Target, bacterial small ribosomal subunit protein bS20: MAKRIKSGIKRVEIAERNRLRNVAVKSEMKTRIKRVRDAKVEPEAVSKLLSVAMSTIDKAARKGIIHRNTAARRKSRLAKAVAKNA

Starting nanobody (VHH): EVQLVESGGGLVQAGGSLRLSCAASGSIGSIFLEGWYRQAPGKQRVVVASIADEDSTGYSNSVKGRFTISRDNAKNTVYLQMNSLKPEDTAVYYCWLLLENMKFYWGQGTQVTVSS

Predicted structure:
Amino acid sequence: MAKRIKSGIKRVEIAERNRLRNVAVKSEMKTRIKRVRDAKVEPEAVSKLLSVAMSTIDKAARKGIIHRNTAARRKSRLAKAVAKNA
Amino acid sequence: EVQLVESGGGLVQAGGSLRLSCAASGSIGSIFLEGWYRQAPGKQRVVVASIADEDSTGYSNSVKGRFTISRDNAKNTVYLQMNSLKPEDTAVYYCWLLLENMKFYWGQGTQVTVSS
């Protein structure tokens, strides 16, 4: 038997799913940025870590979790940090 | 597609100087990071210097104070000024470039040989 969900209940379920997804996106972004900052390896190896970190930053911006200006700033700070780890 | 061409390598006496150049051509786009690594015979490649912008540079401990990385944006060229050269600086030097789309490029390398 299919149970019909009222509009208000469906909105609460959708909102909670979105909140949990946003928390997960933010957490992964922080983890991937930290992995890049902690990596003390050659630039080719770092580029794989950077690719993942950049993708998570872009994902957070695309989903509206962070503003695009925040995304640009985090990418710039990451580039500067990687440059100085030489 | 990006191509990197190194130049400026050669044979030099210990204590001497060389300036390496790395000219980038093609569809460069936005640069995230660029720099130099070197590989001595039978050894692993090591990063020598990197640059994100003129205020954000890094050097390996073995070359700090002797080598300077810089960029001429008008020429799409990165330089490595190498001073007070030592025999242990002997290696093939490669420039590398990482674009914001995470594509990574390196050149064919230029030989630097420092005789004692």

The site is mostly helical and spans two stretches of the target, roughly V41 to M54 and K75 to A86. Target L50, M54, L78 and A79 form a hydrophobic patch that meets F32 in the binder's CDR1. CDR2 lies against target K80 and A83, while CDR3 and part of the framework cover the region around target P43, E44 and S47.

Numbering is sequential along each chain and follows no antibody scheme. All structures and binding outcomes here are computed predictions, with nothing measured. Each trial mutates the best design so far, called the reference, and is compared with it.

## Trial 1: position 52

The A52→I variant shows poorer predicted binding. In the reference, this CDR2 alanine sits against target A79 and K80. With isoleucine the binder cannot be placed reliably, so the new contacts are unknown, but a branched side chain may be too large for a space that fits a methyl group.

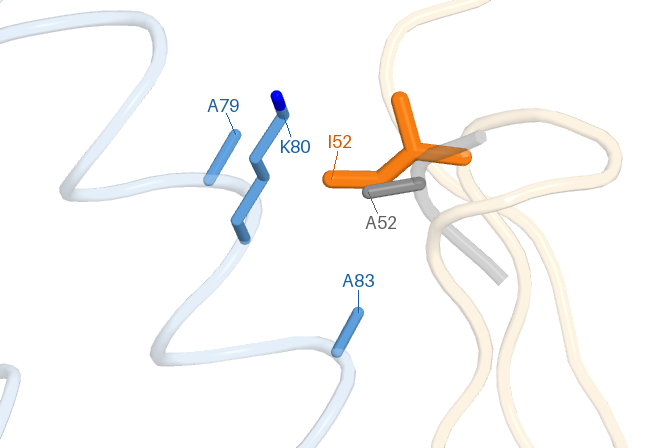
A52→I beside target A79, K80 and A83, with the old side chain gray, the new one orange and target residues blue. These views use one predicted model apiece and draw its polar contacts as dashes; the description keeps to bonds found in a majority of the models.

## Trial 2: position 59

After Y59→T, predicted binding improves, and this variant becomes the reference. Tyrosine and threonine both only graze target A86 from this CDR2 position, so the contacts do not explain the gain.

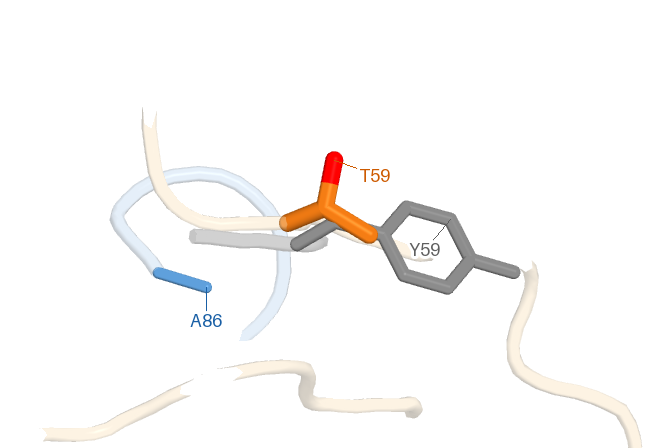
Y59→T with target A86.

## Trial 3: position 52

By the model's reckoning, A52→S gives a weaker binder than the reference. No dependable complex emerges. Serine is only a little larger than alanine, but its hydroxyl may be poorly accommodated against target A79 and K80. Together with the isoleucine result, this suggests a need for something both small and nonpolar.

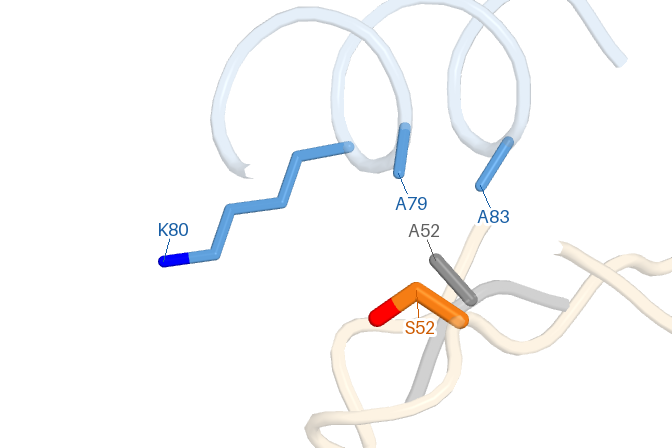
A52→S near target A79, K80 and A83.

## Trial 4: position 56

In the S56→V variant, the modelled interaction is about as strong as before, and the reference stays. Valine keeps this CDR2 position's contact with target K80 and also reaches K84. Meanwhile, the salt bridge to K80 passes from binder D53 to E54, and binder S50 loses its hydrogen bond to the target A83 backbone. The gains and losses may simply cancel.

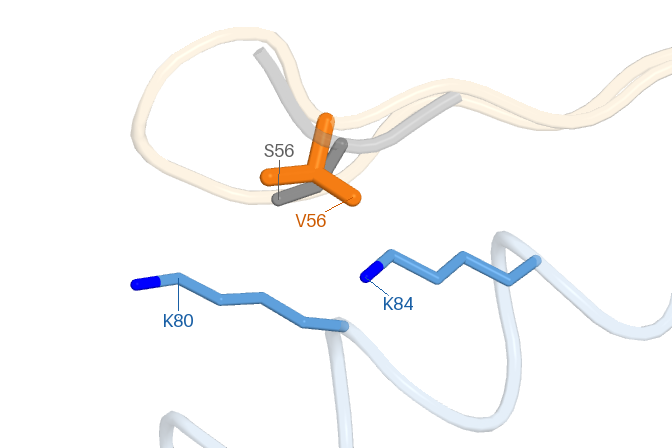
S56→V alongside target K80 and K84.

## Trial 5: position 58

The G58→R variant shows much poorer predicted binding. This CDR2 glycine forms a backbone-to-backbone hydrogen bond with target A83, and the arginine variant has no trustworthy bound arrangement. Having no side chain probably lets glycine adopt the shape and close approach that the bond requires.

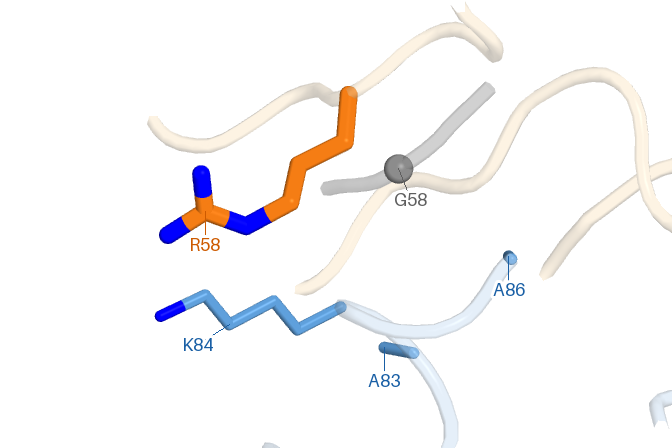
G58→R with target A83, K84 and A86.

## Trial 6: positions 58 and 102

After G58→D + M102→G, computed binding deteriorates sharply. The pair replaces both the glycine bonded to target A83 and the CDR3 methionine lying against target L50, S51 and M54. The resulting pose is too uncertain to read. Trial 5 makes position 58 a suspect, though the two effects cannot be separated here.

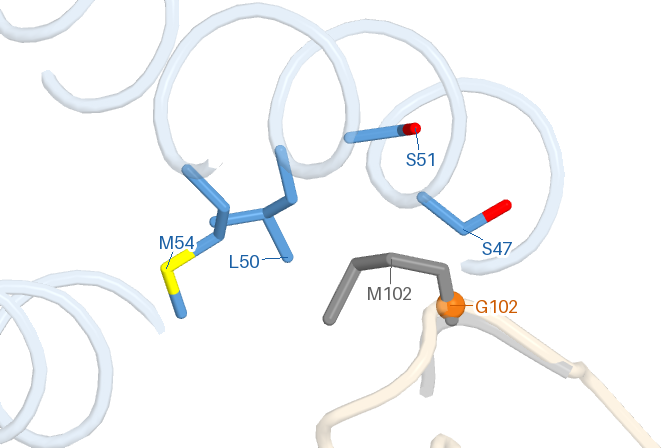
M102→G, with the variant laid onto the earlier design's pose, near target S47, L50, S51 and M54.

## Trial 7: position 57

The model rates T57→Y about as good a binder as the reference, so it is not kept. Either side chain only brushes target A83 and K84, and binder A52 loses its contact with target A79. This CDR2 position seems too peripheral to make use of an aromatic ring.

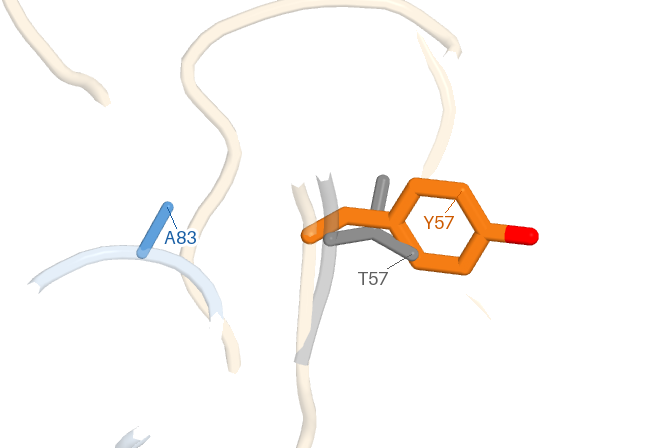
T57→Y next to target A83.

## Trial 8: positions 57 and 104

With T57→R + F104→I, the predicted interaction is preserved, leaving the reference in place. Residue 57 remains marginal, while CDR3 residue 104 shifts from target P43 and E44 to S47. Binder Y37 and W106 now meet target P43, and binder V47 reaches target V41. These additions may offset the loss of binder R45's salt bridge to target E42 and binder L98's contact with target S47.

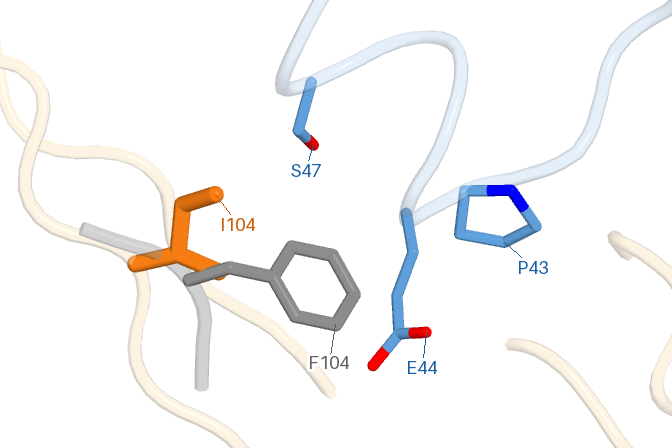
F104→I among target P43, E44 and S47.

## Trial 9: position 98

The L98→H variant shows poorer computed binding. Leucine in CDR3 rests against target S47; histidine keeps that contact, adds a hydrogen bond to it and reaches target L50. Binder F32 and F104 also gain contacts, so the contacts alone do not account for the decline. Partly burying a polar ring may cost more than its hydrogen bond repays.

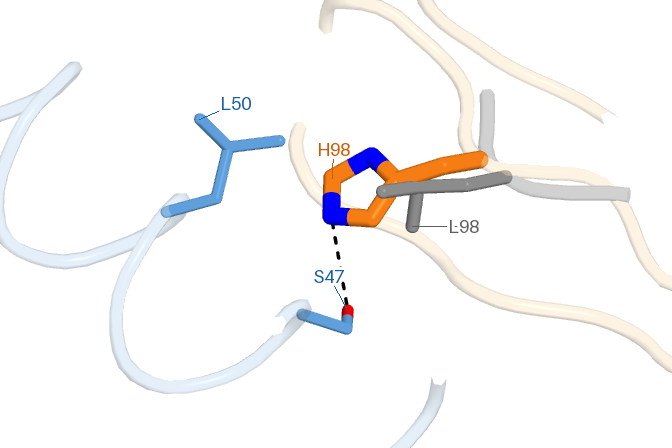
L98→H with target S47 and L50.

## Trial 10: positions 32 and 33

After F32→V + L33→I, predicted binding remains comparable, and neither CDR1 mutation is carried forward. Valine gives up target L50 and M54 and hardly reaches A79, while isoleucine holds target A79 and V82 but loses A83. Binder F104 gains target S47, yet the interface thins overall, and it is unclear why this costs so little.

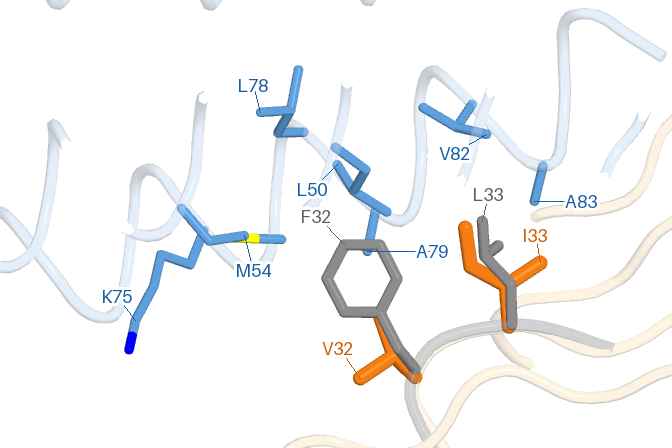
F32→V + L33→I facing target L50, M54, K75, L78, A79, V82 and A83.

## Trial 11: position 32

By the model's estimate, F32→L makes a stronger binder, which becomes the reference. Leucine retains target M54 and A79 but lets go of L50, and binder A52 loses target A79. No added contact explains the gain. Leucine may just fit more comfortably on a patch it shares with binder M102.

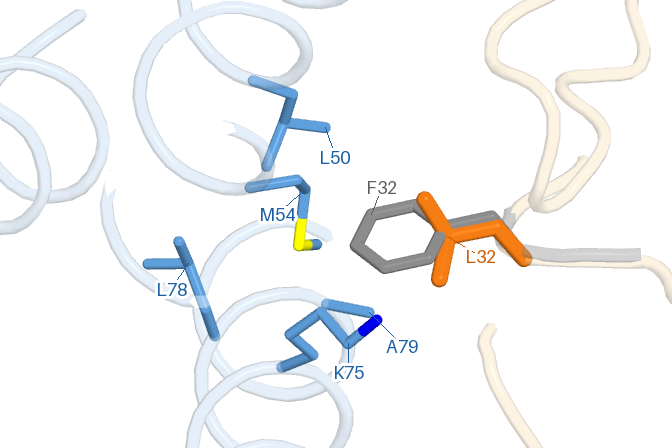
F32→L against target L50, M54, K75, L78 and A79.

## Trial 12: positions 55 and 104

In the D55→S + F104→L variant, the modelled interaction is strengthened, and both mutations are carried forward. CDR2 residue 55 stays at the fringe, near target K84. Leucine 104 contacts target P43 and E44 as phenylalanine did, while binder V47 and W96 gain target V41 and binder R45 loses its salt bridge to target E42. Closer nonpolar packing may outweigh that charge pair, but this trial alone cannot credit either mutation.

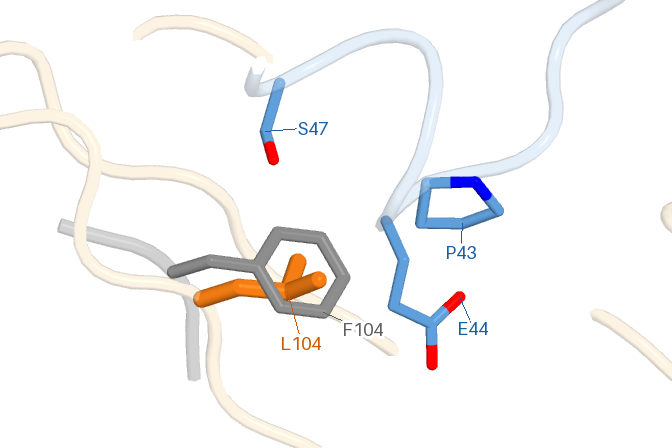
F104→L beside target P43, E44 and S47.

## Trial 13: position 104

The L104→F variant shows poorer predicted binding. Residue 104 still meets target P43 and E44, and the salt bridge from binder R45 returns, but binder V47 and W96 lose target V41. Because S55 stays, this reversal isolates a benefit of leucine. Its smaller size plausibly lets those neighbours settle onto the target.

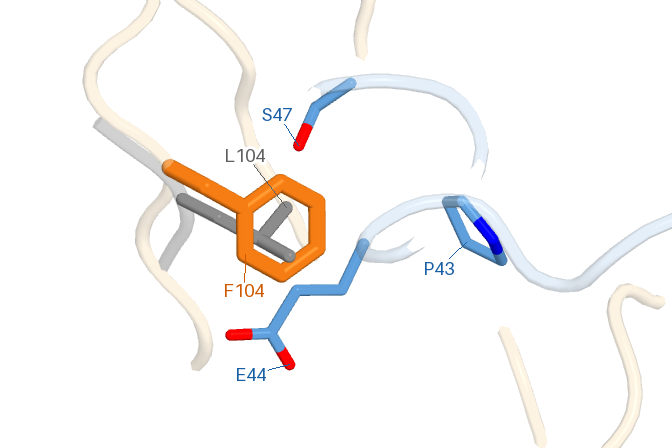
L104→F with target P43, E44 and S47.

## Trial 14: position 56

After S56→I, modelled binding deteriorates. Like valine earlier, isoleucine keeps target K80 and adds K84. Neither substitution helps, which suggests that hydrophobic bulk earns little between these lysines and may become a burden as it grows.

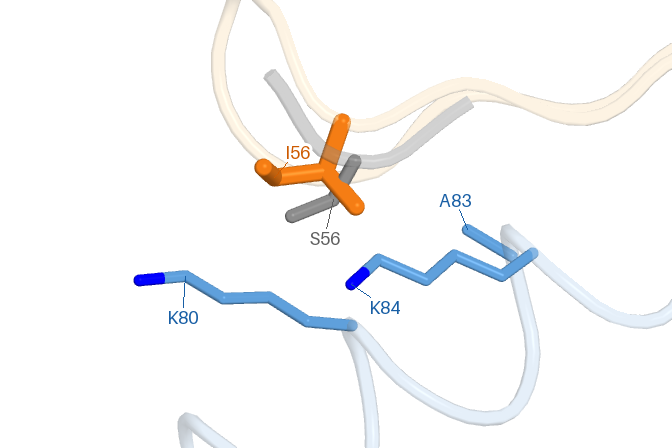
S56→I near target K80, A83 and K84.

## Trial 15: positions 32 and 104

The model judges L32→F + L104→F a far weaker binder than the reference. The rings touch more of the target, with F32 adding L50 and F104 adding S47, but binder W96 again loses target V41. The drop is larger than for L104→F alone, consistent with leucine being preferable at 32 in this background.

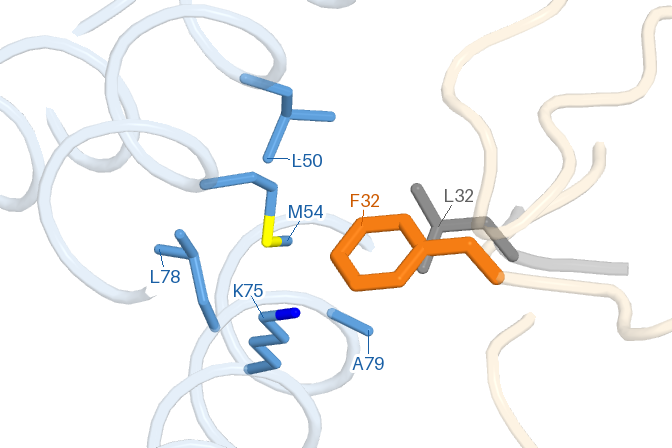
L32→F facing target L50, M54, K75, L78 and A79.

## Trial 16: positions 32 and 102

With L32→F + M102→A, the predicted interaction is strengthened, and the pair enters the reference. F32 adds target L50 and L78 to its position's contacts with M54 and A79. Alanine 102 releases target L50, keeps S51 and makes a backbone hydrogen bond to S47. Binder L98 gains target V46 and L50, and binder A52 regains target A79.

Phenylalanine was disfavoured with M102 present, so shortening the methionine may free room for the ring and for L98. That coupling is an inference, since M102→A is not tested alone.

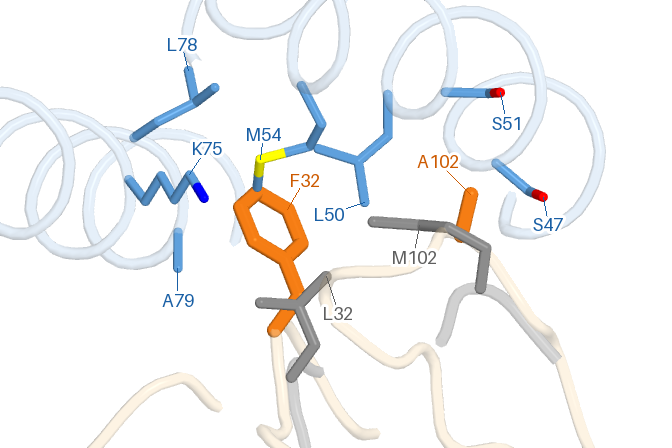
L32→F + M102→A with target S47, L50, S51, M54, K75, L78 and A79.

## Trial 17: positions 51 and 96

The I51→Y + W96→Q variant shows much poorer computed binding. CDR2 residue 51 scarcely meets target A83 in either form. In CDR3, glutamine trades tryptophan's contacts with target V41 and P43 for a hydrogen bond to S47, and binder F32 slides from target L50 and L78 toward K75 and S76. Losing the broad indole surface is a likely cause, although the tyrosine could also disturb the binder.

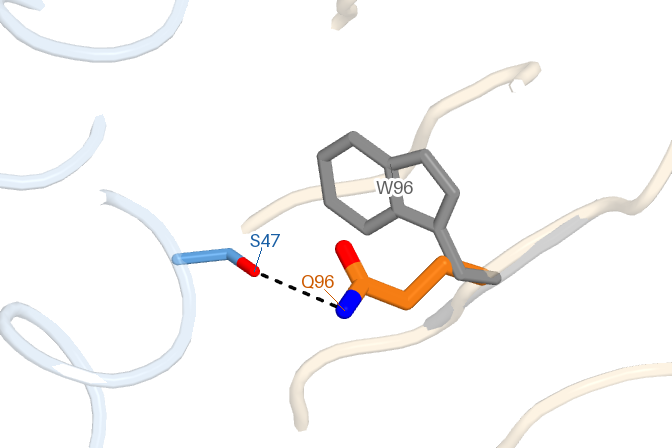
W96→Q near target S47, with the old binder laid onto the new pose.

## Trial 18: positions 53 and 58

After D53→L + G58→Q, predicted binding deteriorates greatly. Leucine cannot keep the CDR2 salt bridge to target K80 and finds no lasting contact. Glutamine spreads over target A83 to A86 and hydrogen bonds to the K84 backbone, but the backbone pairing with A83 is gone. The new contacts appear to be poor substitutes, though either mutation could be responsible.

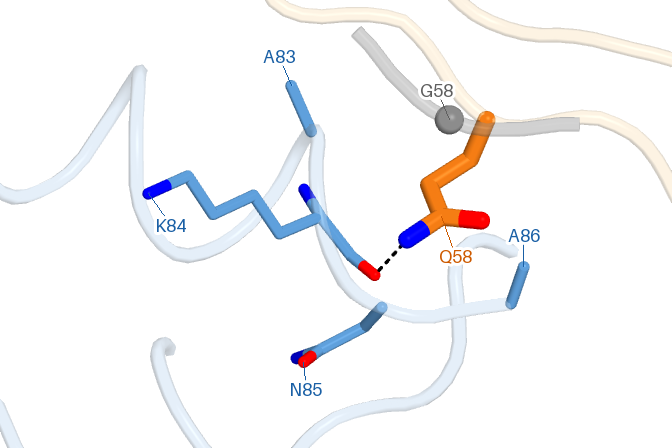
G58→Q along target A83, K84, N85 and A86.

## Trial 19: positions 57 and 96

By the model's reckoning, T57→K + W96→R gives a much weaker binder. Residue 57 stays peripheral, while arginine leaves target V41 and P43 and only skims S47. Binder L98 also loses target V46 and S47. Since position 57 tolerated other changes, the likelier problem is a charge replacing tryptophan on a nonpolar surface.

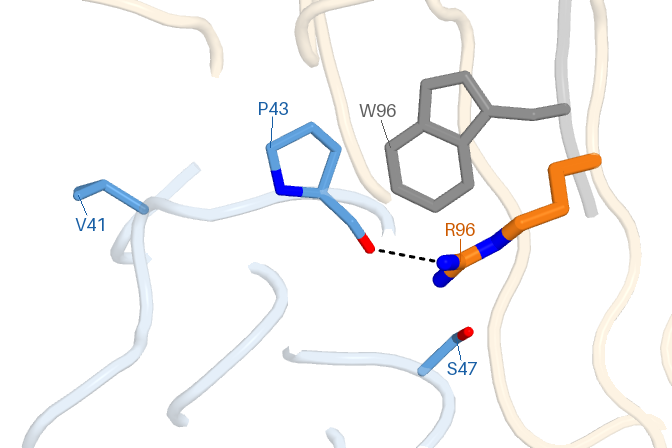
W96→R with target V41, P43 and S47.

## The resulting design and what the target wants

The best design is the trial 16 variant: EVQLVESGGGLVQAGGSLRLSCAASGSIGSIFLEGWYRQAPGKQRVVVASIADESSTGTSNSVKGRFTISRDNAKNTVYLQMNSLKPEDTAVYYCWLLLENAKLYWGQGTQVTVSS

It carries Y59→T + D55→S + M102→A + F104→L, with F32 restored. It is predicted to bind far better than the start, and its interface is modelled with confidence.

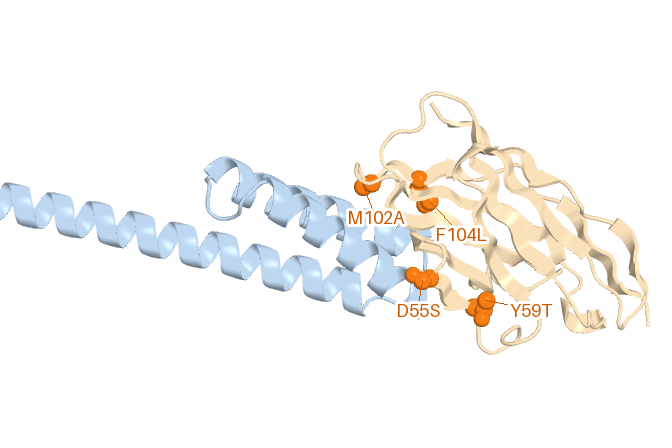
The whole final complex, with the target pale blue, the binder pale orange and side chains that differ from the start as orange spheres.

The predictions favor well-fitted nonpolar side chains on two patches. Over target L50, M54, L78 and A79, binder F32 does best when paired with a small A102, whereas leucine is preferred at 32 if M102 remains. Around target V41 to S47, they favor binder W96, V47, L98 and L104. The leucines at 98 and 104 are supported by single mutations, and tryptophan only by paired ones.

Along target A79 to A83, the favored CDR2 is compact: A52 for close fit, G58 and S50 for hydrogen bonds to the target backbone, and D53 opposite target K80. Threonine beats tyrosine at binder position 59 for reasons the contacts leave open, position 57 appears tolerant, and S55 has no demonstrated benefit of its own.

On the binder, the predictions argue against bulk or polarity at 52, replacing G58, a large hydrophobe at 56, phenylalanine at 104, and polar or charged residues at 96 or 98. Avoid choosing a mutation just because it adds contacts, as several variants that touch more of this target are predicted to bind it less well.